The antibody Fv in this series covers a surface of a cyanobacterial single-stranded DNA-binding protein that is built mostly from β-strands, with loops at its edges. Acidic, basic and aromatic side chains lie close together there. All the structures and binding effects described here come from computation, not from measurement.

Target sequence: MGLNVVHLVGRVGGDPEVRYFESGSVKCRLTLAVNRPSKDDQPDWFNLEIWGKTAQVAADYVRKGTLLGIKGSLKFDRWQDRNTGVDRSSPIILVERMDILSSKRDTDPNAVPAGYVPEI

Starting design: VH: QVQLVQSGAEVKKPGSSVKVSCKASGYTFPVYDMNWVRQAPGQGLEYLGIIDSDYGATNYNEKFKGRVTITADKSTSTAYMELSSLRSEDTAVYYCARDRFFQLPGANNYDVWGQGTMVTVSS VL: DVVMTQSPLSLPVTLGQPASISCRSSQSLLYSEDNTYLYWFQQRPGQSPRRLIYQVSNRDSGVPDRFSGSGSGTDFTLKISRVEAEDVGVYYCMQMVQLPITFGQGTKLEIK

A model of the two together, with the target as the first chain:
Amino acid sequence: MGLNVVHLVGRVGGDPEVRYFESGSVKCRLTLAVNRPSKDDQPDWFNLEIWGKTAQVAADYVRKGTLLGIKGSLKFDRWQDRNTGVDRSSPIILVERMDILSSKRDTDPNAVPAGYVPEI
Amino acid sequence: QVQLVQSGAEVKKPGSSVKVSCKASGYTFPVYDMNWVRQAPGQGLEYLGIIDSDYGATNYNEKFKGRVTITADKSTSTAYMELSSLRSEDTAVYYCARDRFFQLPGANNYDVWGQGTMVTVSS
Amino acid sequence: DVVMTQSPLSLPVTLGQPASISCRSSQSLLYSEDNTYLYWFQQRPGQSPRRLIYQVSNRDSGVPDRFSGSGSGTDFTLKISRVEAEDVGVYYCMQMVQLPITFGQGTKLEIK
């Protein structure tokens, strides 16, 4: 019950993919780049799944490069790659809460990449 | 080895209902959405609706709203499409086709179709 | 709804000659920087539709390289460089940028 919790802060990798279902159900999926410690410059990539009103907010306001904070739980998608036939699995973060942490412009473009991880 | 196997052909009277099944095998059923498409004799393809097989959320083509119901049973890996108040214009082959919501890696949308179920509506 | 318009609707072709099918959408099928949700299907007589091309230009496994897809935005083309007898059937474009999913009217390819 309360022990499957993930908190992430990162930059959105592409515009949200959104699908609208009946009865106001909205499903959104995003990718999120999360910085690793300074030893390694490559980020970790996470797949986010968002439903409902939060998904609509993401559809309306989240774009590639948006700094996003989320709280959610971990699940796994499992599928077979059509081209290779290989079984694949991908961790999916089922988002419960989402905070948009960047302004629409975000800061000087030349300075943004090094400091995009939020500090309190 | 991914397959979608549909129920057999049906002959129905106007005003009745039909329920077509689509049994999936060879993949993890809840990871994919299930779509229903029909084709009247000599005509093109027409979308009926979709179900998210994990959460059960649906979206129906407005043309069929109120007459179509799509359901999924995760325990049997089977999707169903029910069309009510049948008319002669509903005579068609009905197909299921799977779809993965996100396109990454991109190759798993409408990649597998069922064999089709002929539904004939006549007096 | 996104309207998909194919041209021509009937396409008689001499064996060994090229064929080209146009598909236009009523709005852009570009979903993101890298994703354009345009697909091509072949339906041989008496069979279920078979996907040929996904996301504009990517051939499915087992599709001969004489088939190619191109285009962007609202204008797309399926080409067959040398038509063979087995290519007879109806070809459909499809969009899935938004629900409801919609198809072109179909292009019937025949050997003349």
């Amino acid at each position: 019950m309360g022990l499957n919790v993930v908190h992430l802060v990162g930059r959105v990798g592409g515009d949200p993919e959104v699908r609208y279902f009946e009865s106001g159900s909205v499903k959104c999926r995003l990718t999120l780049a999360v910085n690793r410690p300074s030893k390694d410059d490559q980020p970790d990539w996470f797949n986010l799944e968002i439903w409902g009103k939060t998904a609509q907010v993401a559809a309306d306001y989240v774009r590639k490069g948006t700094l996003l904070g989320i709280k959610g739980s971990l699940k796994f998608d499992r599928w077979q790659d059509r081209n290779t036939g290989v079984d694949r699995s991908s961790p999916i973060i089922l988002v419960e809460r989402m905070d948009i942490l960047s302004s629409k412009r975000d800061t000087d473009p030349n300075a943004v990449p090094a400091g995009y991880v939020p500090e309190i | 080895q991914v397959q979608l196997v549909q129920s057999g052909a049906e002959v129905k009277k106007p005003g009745s209902s039909v329920k077509v099944s689509c049994k999936a095998s060879g993949y993890t059923f809840p990871v994919y959405d299930m779509n229903w498409v029909r084709q009247a004799p000599g005509q093109g393809l027409e979308y009926l609706g979709i179900i998210d097989s994990d959460y059960g959320a649906t979206n129906y083509n407005e043309k069929f709203k109120g007459r179509v119901t799509i359901t999924a049973d995760k325990s049997t890996s089977t999707a169903y499409m029910e069309l009510s108040s049948l008319r002669s214009e509903d005579t068609a082959v009905y197909y299921c086709a799977r779809d993965r919501f996100f396109q990454l890696p991109g190759a798993n949308n409408y990649d597998v179709w069922g064999q089709g179920t002929m539904v004939t509506v006549s007096s | 709804d996104v309207v998909m318009t194919q041209s021509p609707l009937s396409l008689p072709v001499t064996l060994g000659q090229p064929a080209s099918i146009s598909c236009r959408s009523s709005q852009s099928l570009l979903y993101s920087e890298d994703n354009t949700y345009l697909y091509w299907f072949q339906q041989r007589p008496g069979q279920s539709p078979r996907r040929l091309i996904y996301q504009v230009s990517n051939r499915d496994s087992g599709v001969p390289d004489r088939f190619s897809g191109s285009g962007s935005g609202t204008d797309f083309t399926l080409k067959i460089s040398r038509v063979e007898a087995e290519d007879v059937g109806v070809y459909y474009c499809m969009q899935m940028v938004q629900l409801p999913i919609t198809f072109g009217q179909g292009t019937k390819l025949e050997i003349k």

Numbering runs sequentially along each chain and follows no antibody scheme. Binder residues are marked VH or VL, and all others belong to the target. Each step modifies the working design, the best variant so far, and is compared with it.

Step 1 substitutes E to W at position 33 of VL, and the variant is predicted to bind more weakly. In CDR-L1, VL E33 forms a salt bridge with target K64. With tryptophan there, the complex cannot be modelled with confidence, so its new contacts are unknown. Trading a charge partner for a bulky neutral ring is a plausible cause. The glutamate stays.

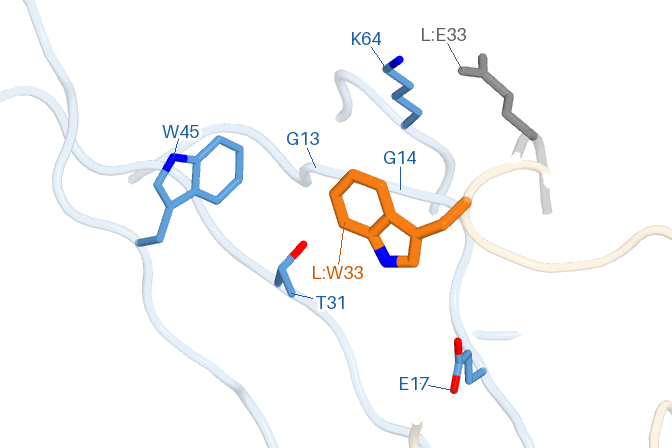
E to W at VL position 33, laid onto the earlier pose, with the old side chain gray, the new one orange, and target residues including E17, W45 and K64 blue. The close-ups each come from a single predicted structure, whose polar contacts are dashed; the text goes by what most predictions agree on, which may be fewer bonds.

Step 2 pairs R to L at position 100 with A to Y at position 107, both in VH, and the combination is expected to hurt. In CDR-H3, VH R100 sits near the like-charged target R29, but it also pairs with D77 and rests against W79. VH A107 only grazes R82 and N83. The variant has no reliable placement on the target. Losing the salt bridge may outweigh any relief from repulsion, or the tyrosine may not fit; the effects cannot be separated, and neither substitution is kept.

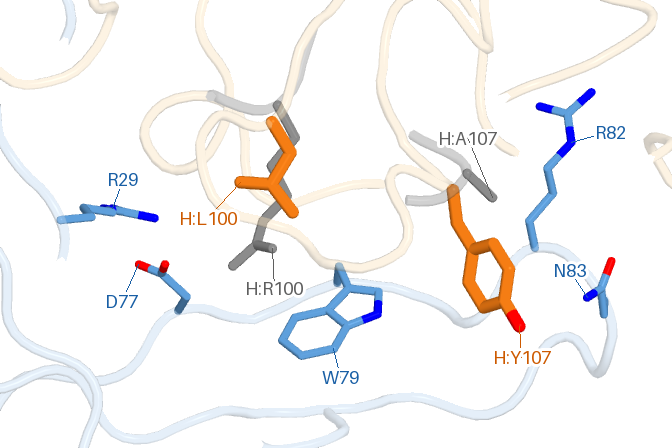
R to L at VH position 100 and A to Y at VH position 107, with target R29, D77, W79, R82 and N83.

In step 3, F to Y at position 101 of VH is inferior by the score. This CDR-H3 phenylalanine nestles among target E17, V18, R19, K27 and R29. Most of these are charged, but their hydrocarbon stems can cradle a nonpolar ring. An added hydroxyl may be hard to accommodate there, although the variant's structure is too uncertain to show it. Phenylalanine is retained.

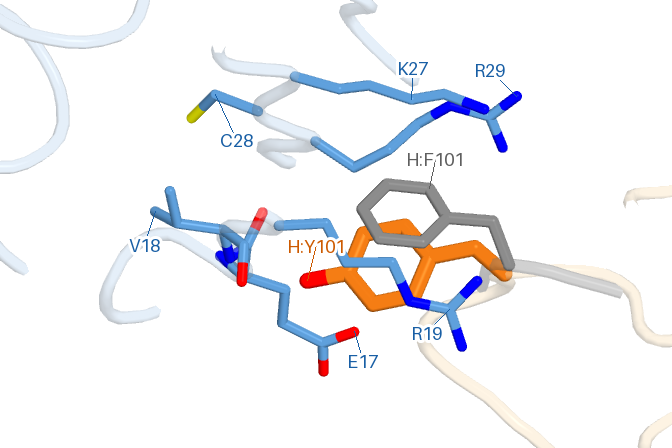
F to Y at VH position 101, among target E17, V18, R19, K27 and R29.

Step 4 makes F to R at position 101 and V to S at position 112 in VH, which together are predicted to weaken binding. Arginine would bring a positive charge to where the ring meets target R19, K27 and R29, while VH V112 has only a glancing contact with R82. That makes position 101 the likelier culprit, but no dependable model supports the inference, and the serine is not tested alone. Both are dropped.

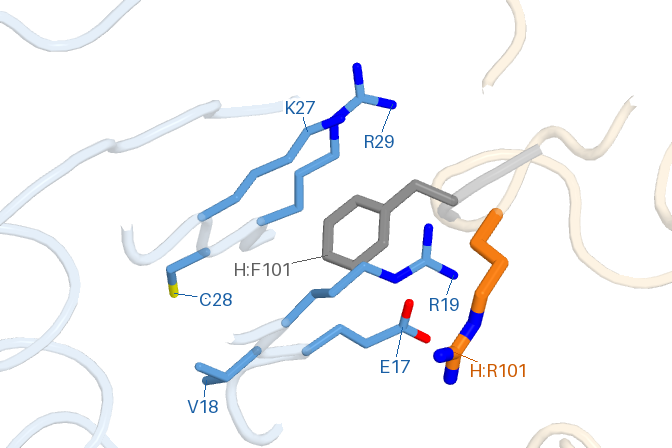
F to R at VH position 101, with target E17, V18, R19, K27 and R29.

Step 5 combines F to Y at position 101 with N to S at position 108 in VH, and the result is predicted to bind more weakly. VH N108 merely brushes target W79, Q80 and R82, and the variant's contacts cannot be assigned. Since the tyrosine is unfavorable alone, the simplest reading is that serine fails to rescue it. The working design is unchanged.

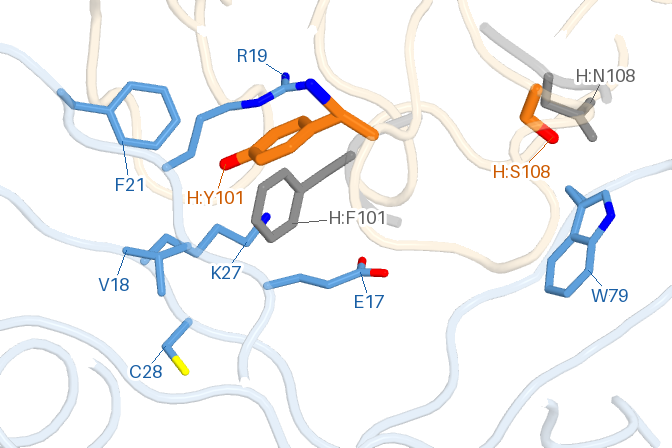
F to Y at VH position 101 and N to S at VH position 108, with target residues including E17, R19, K27 and W79.

In step 6, N to I at position 59 of VH is expected to hurt. This CDR-H2 asparagine hydrogen-bonds to the backbone of target Y20 and lies against F21. Isoleucine offers nonpolar surface, but its side chain cannot make that bond. This may explain the result, though the variant yields no trustworthy binding geometry. Asparagine remains.

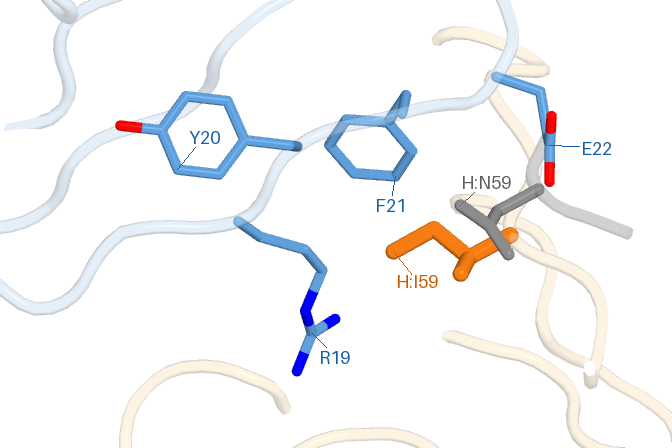
N to I at VH position 59, beside target R19, Y20, F21 and E22.

Step 7, Y to E at position 110 of VH, is predicted to strengthen binding greatly. The CDR-H3 tyrosine has no consistent partner on the target, whereas glutamate forms a salt bridge with R82. The Fv also shifts. VH T28 gains packing and a backbone hydrogen bond with D77, and VH V31 reaches I92. Meanwhile VH Y32 and VH R100 leave W79, and VH F101 leaves V18. The benefit probably reflects both the new charge pair and the altered seating. This variant becomes the working design.

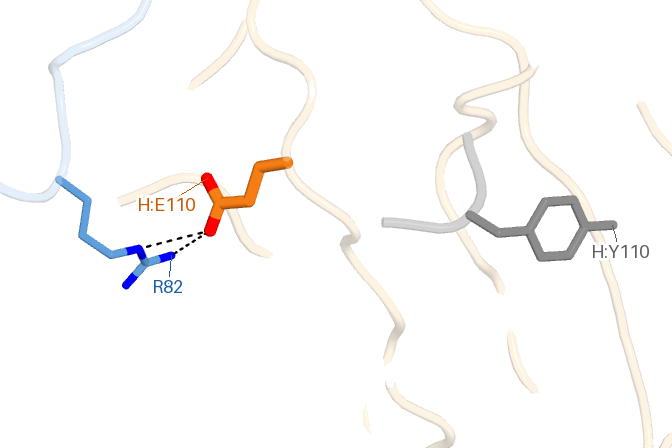
Y to E at VH position 110 with target R82, the old binder laid onto the new pose.

In step 8, V to I at position 31 of VH leaves predicted binding about the same. Either residue at this CDR-H1 position makes a backbone hydrogen bond to target R29 and touches D77 and I92. The larger isoleucine also reaches K75 and F76, but the extra contact brings no evident benefit, so valine stays.

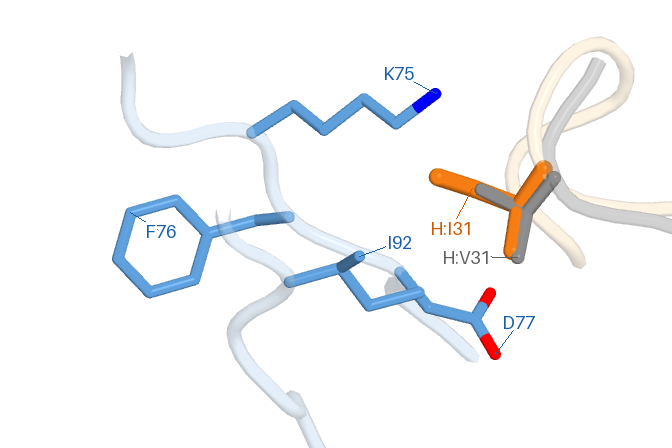
V to I at VH position 31, with target K75, F76, D77 and I92.

Step 9 joins N to Y at position 108 of VH with M to Q at position 96 of VL, and the pair is far inferior by the score. Locally, little changes: VH Y108 lies against target W79 as the asparagine does, and VL Q96 in CDR-L3 skims E17 and R19 where methionine skims R19. Elsewhere, VH T28 loses its backbone hydrogen bond to D77, and VH F102 and VL Y31 lose their packing against E17. The damage may be indirect, but the contacts do not reveal which substitution causes it. Neither is carried forward.

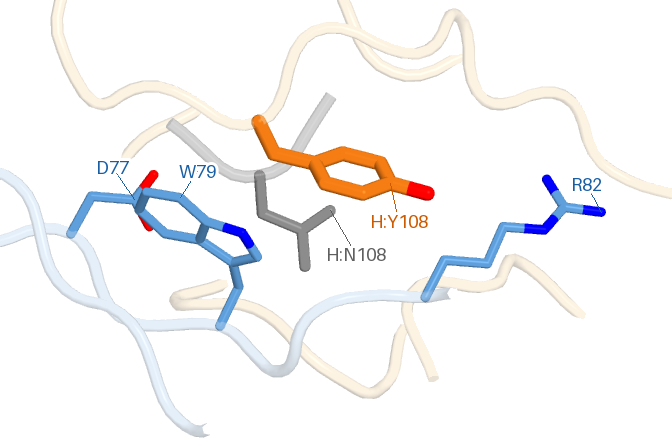
N to Y at VH position 108, with target D77, W79 and R82.

With T to R at position 28 and F to Y at position 102 in VH, the step 10 variant is predicted to bind much more weakly. VH T28 in CDR-H1 fits against target D77 and makes hydrogen bonds with it and with the R78 backbone. Arginine gives up those bonds and sets its positive charge beside R78. In CDR-H3, VH F102 contacts E17, whereas the tyrosine leans on R29 and hydrogen-bonds to D77.

The Fv moves, gaining contacts such as a hydrogen bond from VH Y55 to K75, but VH V31 parts from I92 and VH Y32 from D77. Repulsion and rearrangement around D77 could each contribute. Both substitutions are discarded.

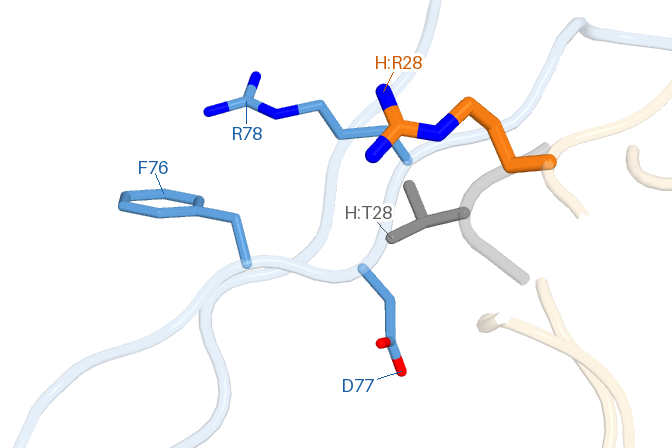
T to R at VH position 28, beside target F76, D77 and R78.

Step 11 introduces P to I at position 105 and A to L at position 107 in VH, and this variant is predicted to bind more tightly. VH I105 preserves the proline's contact with target T31 and its backbone hydrogen bond to N47, while exchanging Y116 for W45. VH A107 scarcely reaches W79 and S90, but leucine settles against D77 and I92. Nearby, VH F101 regains V18 and VH F102 meets K27.

Fuller nonpolar packing by CDR-H3 seems to outweigh the apparent costs: VH D33 loses its salt bridge with R19, and VH D54 approaches the like-charged E49. Neither substitution can be credited alone, and both enter the working design.

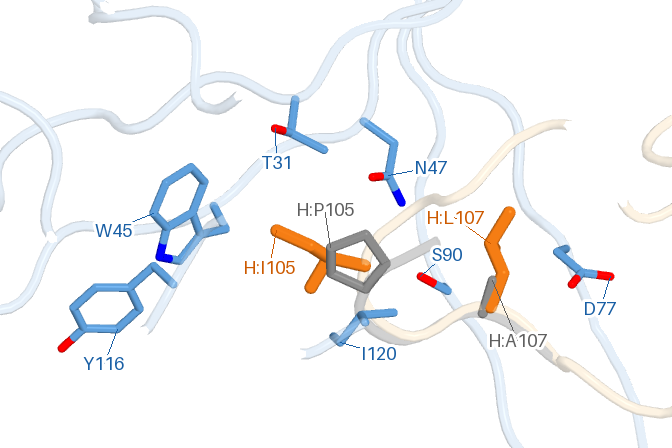
P to I at VH position 105 and A to L at VH position 107, with target residues including T31, W45, N47, D77 and S90.

Step 12, L to F at position 107 of VH, is about level by the score. The ring keeps the contacts with target D77 and I92 and adds S90 and P91. This patch appears to accept either hydrophobic side chain without rewarding the larger one. The working design keeps leucine.

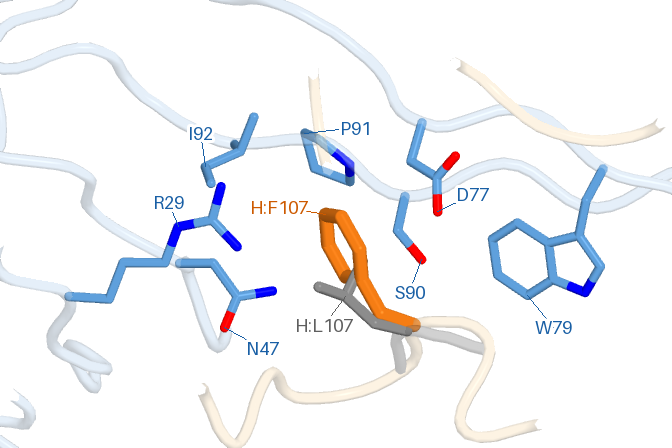
L to F at VH position 107, with target residues including D77, S90, P91 and I92.

In step 13, D to G at position 99 of VH is expected to hurt severely. The aspartate forms a salt bridge with target R19, while glycine makes no lasting contact. VH I50 also comes away from R19, and VH Q103 loses its packing and backbone hydrogen bond with E17. Removing the charge probably releases an anchor, and glycine's flexibility may loosen CDR-H3 further. Aspartate is retained.

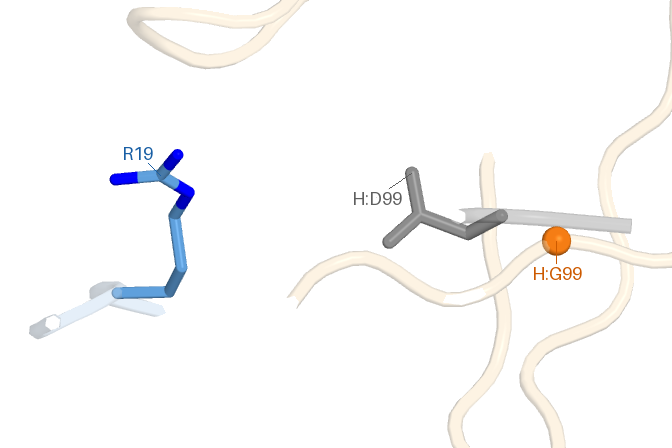
D to G at VH position 99, with target R19.

Step 14 tests M to D at position 96 of VL, which is predicted to weaken binding. Methionine hardly contacts target R19, whereas aspartate forms a salt bridge with it. VH G106 also gains a backbone hydrogen bond to S90, but VH T28 and VH L107 both lose their packing against D77. Because R19 already pairs with VH D99, another carboxylate may not repay the cost of shedding its water and disturbing that packing. Methionine stays.

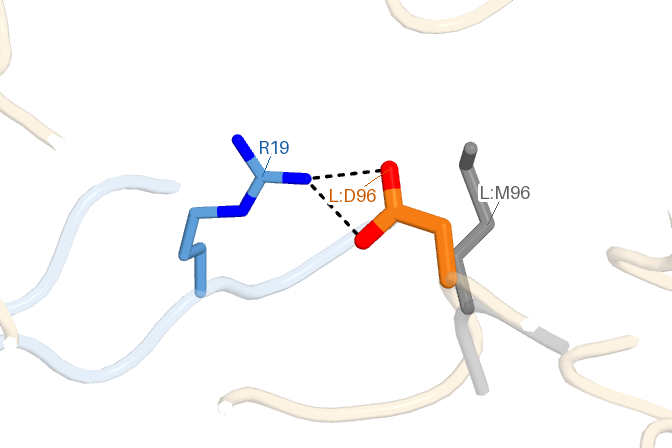
M to D at VL position 96, with target R19.

The best design overall is the one from step 11, carrying P to I at position 105, A to L at position 107 and Y to E at position 110, all in VH. It is far superior to the start by the score, and its interface is modelled with confidence.

Final design: VH: QVQLVQSGAEVKKPGSSVKVSCKASGYTFPVYDMNWVRQAPGQGLEYLGIIDSDYGATNYNEKFKGRVTITADKSTSTAYMELSSLRSEDTAVYYCARDRFFQLIGLNNEDVWGQGTMVTVSS VL: DVVMTQSPLSLPVTLGQPASISCRSSQSLLYSEDNTYLYWFQQRPGQSPRRLIYQVSNRDSGVPDRFSGSGSGTDFTLKISRVEAEDVGVYYCMQMVQLPITFGQGTKLEIK

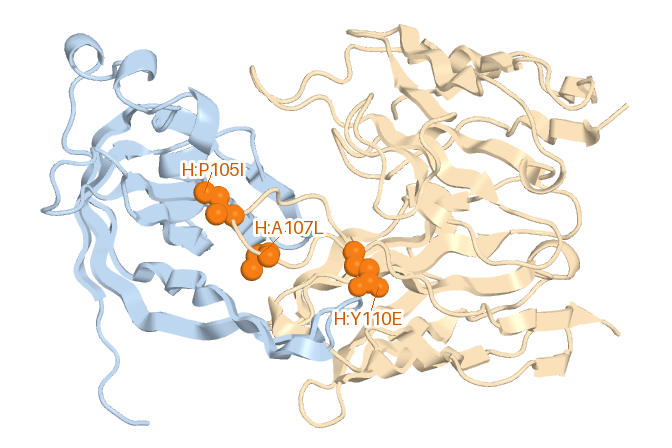
The final complex, with the target pale blue, the binder pale orange and the side chains that differ from the start as orange spheres.

Against this target, the predictions favor a CDR-H3 that combines well-placed acids with nonpolar packing. The clearest evidence supports VH D99 facing target R19 and VH E110 facing R82. Between them, phenylalanine is preferred to tyrosine at VH 101, and VH I105 and VH L107 are favored as a pair, covering T31, W45, D77 and I92. Phenylalanine serves about as well at VH 107. Outside that loop, the predictions support keeping VH N59 for its hydrogen bond to the Y20 backbone and VL E33 opposite K64, though both are tested only in the starting design.

The predictions disfavor removing these polar partners or adding another acid near R19 at VL 96. Less certainly, because the evidence comes from paired substitutions, they disfavor arginine at VH 28 or VH 101, beside the target's own basic residues. Extra contacts alone are not enough: a substitution is best judged by what it gains together with what it displaces, particularly around target E17, R19 and D77.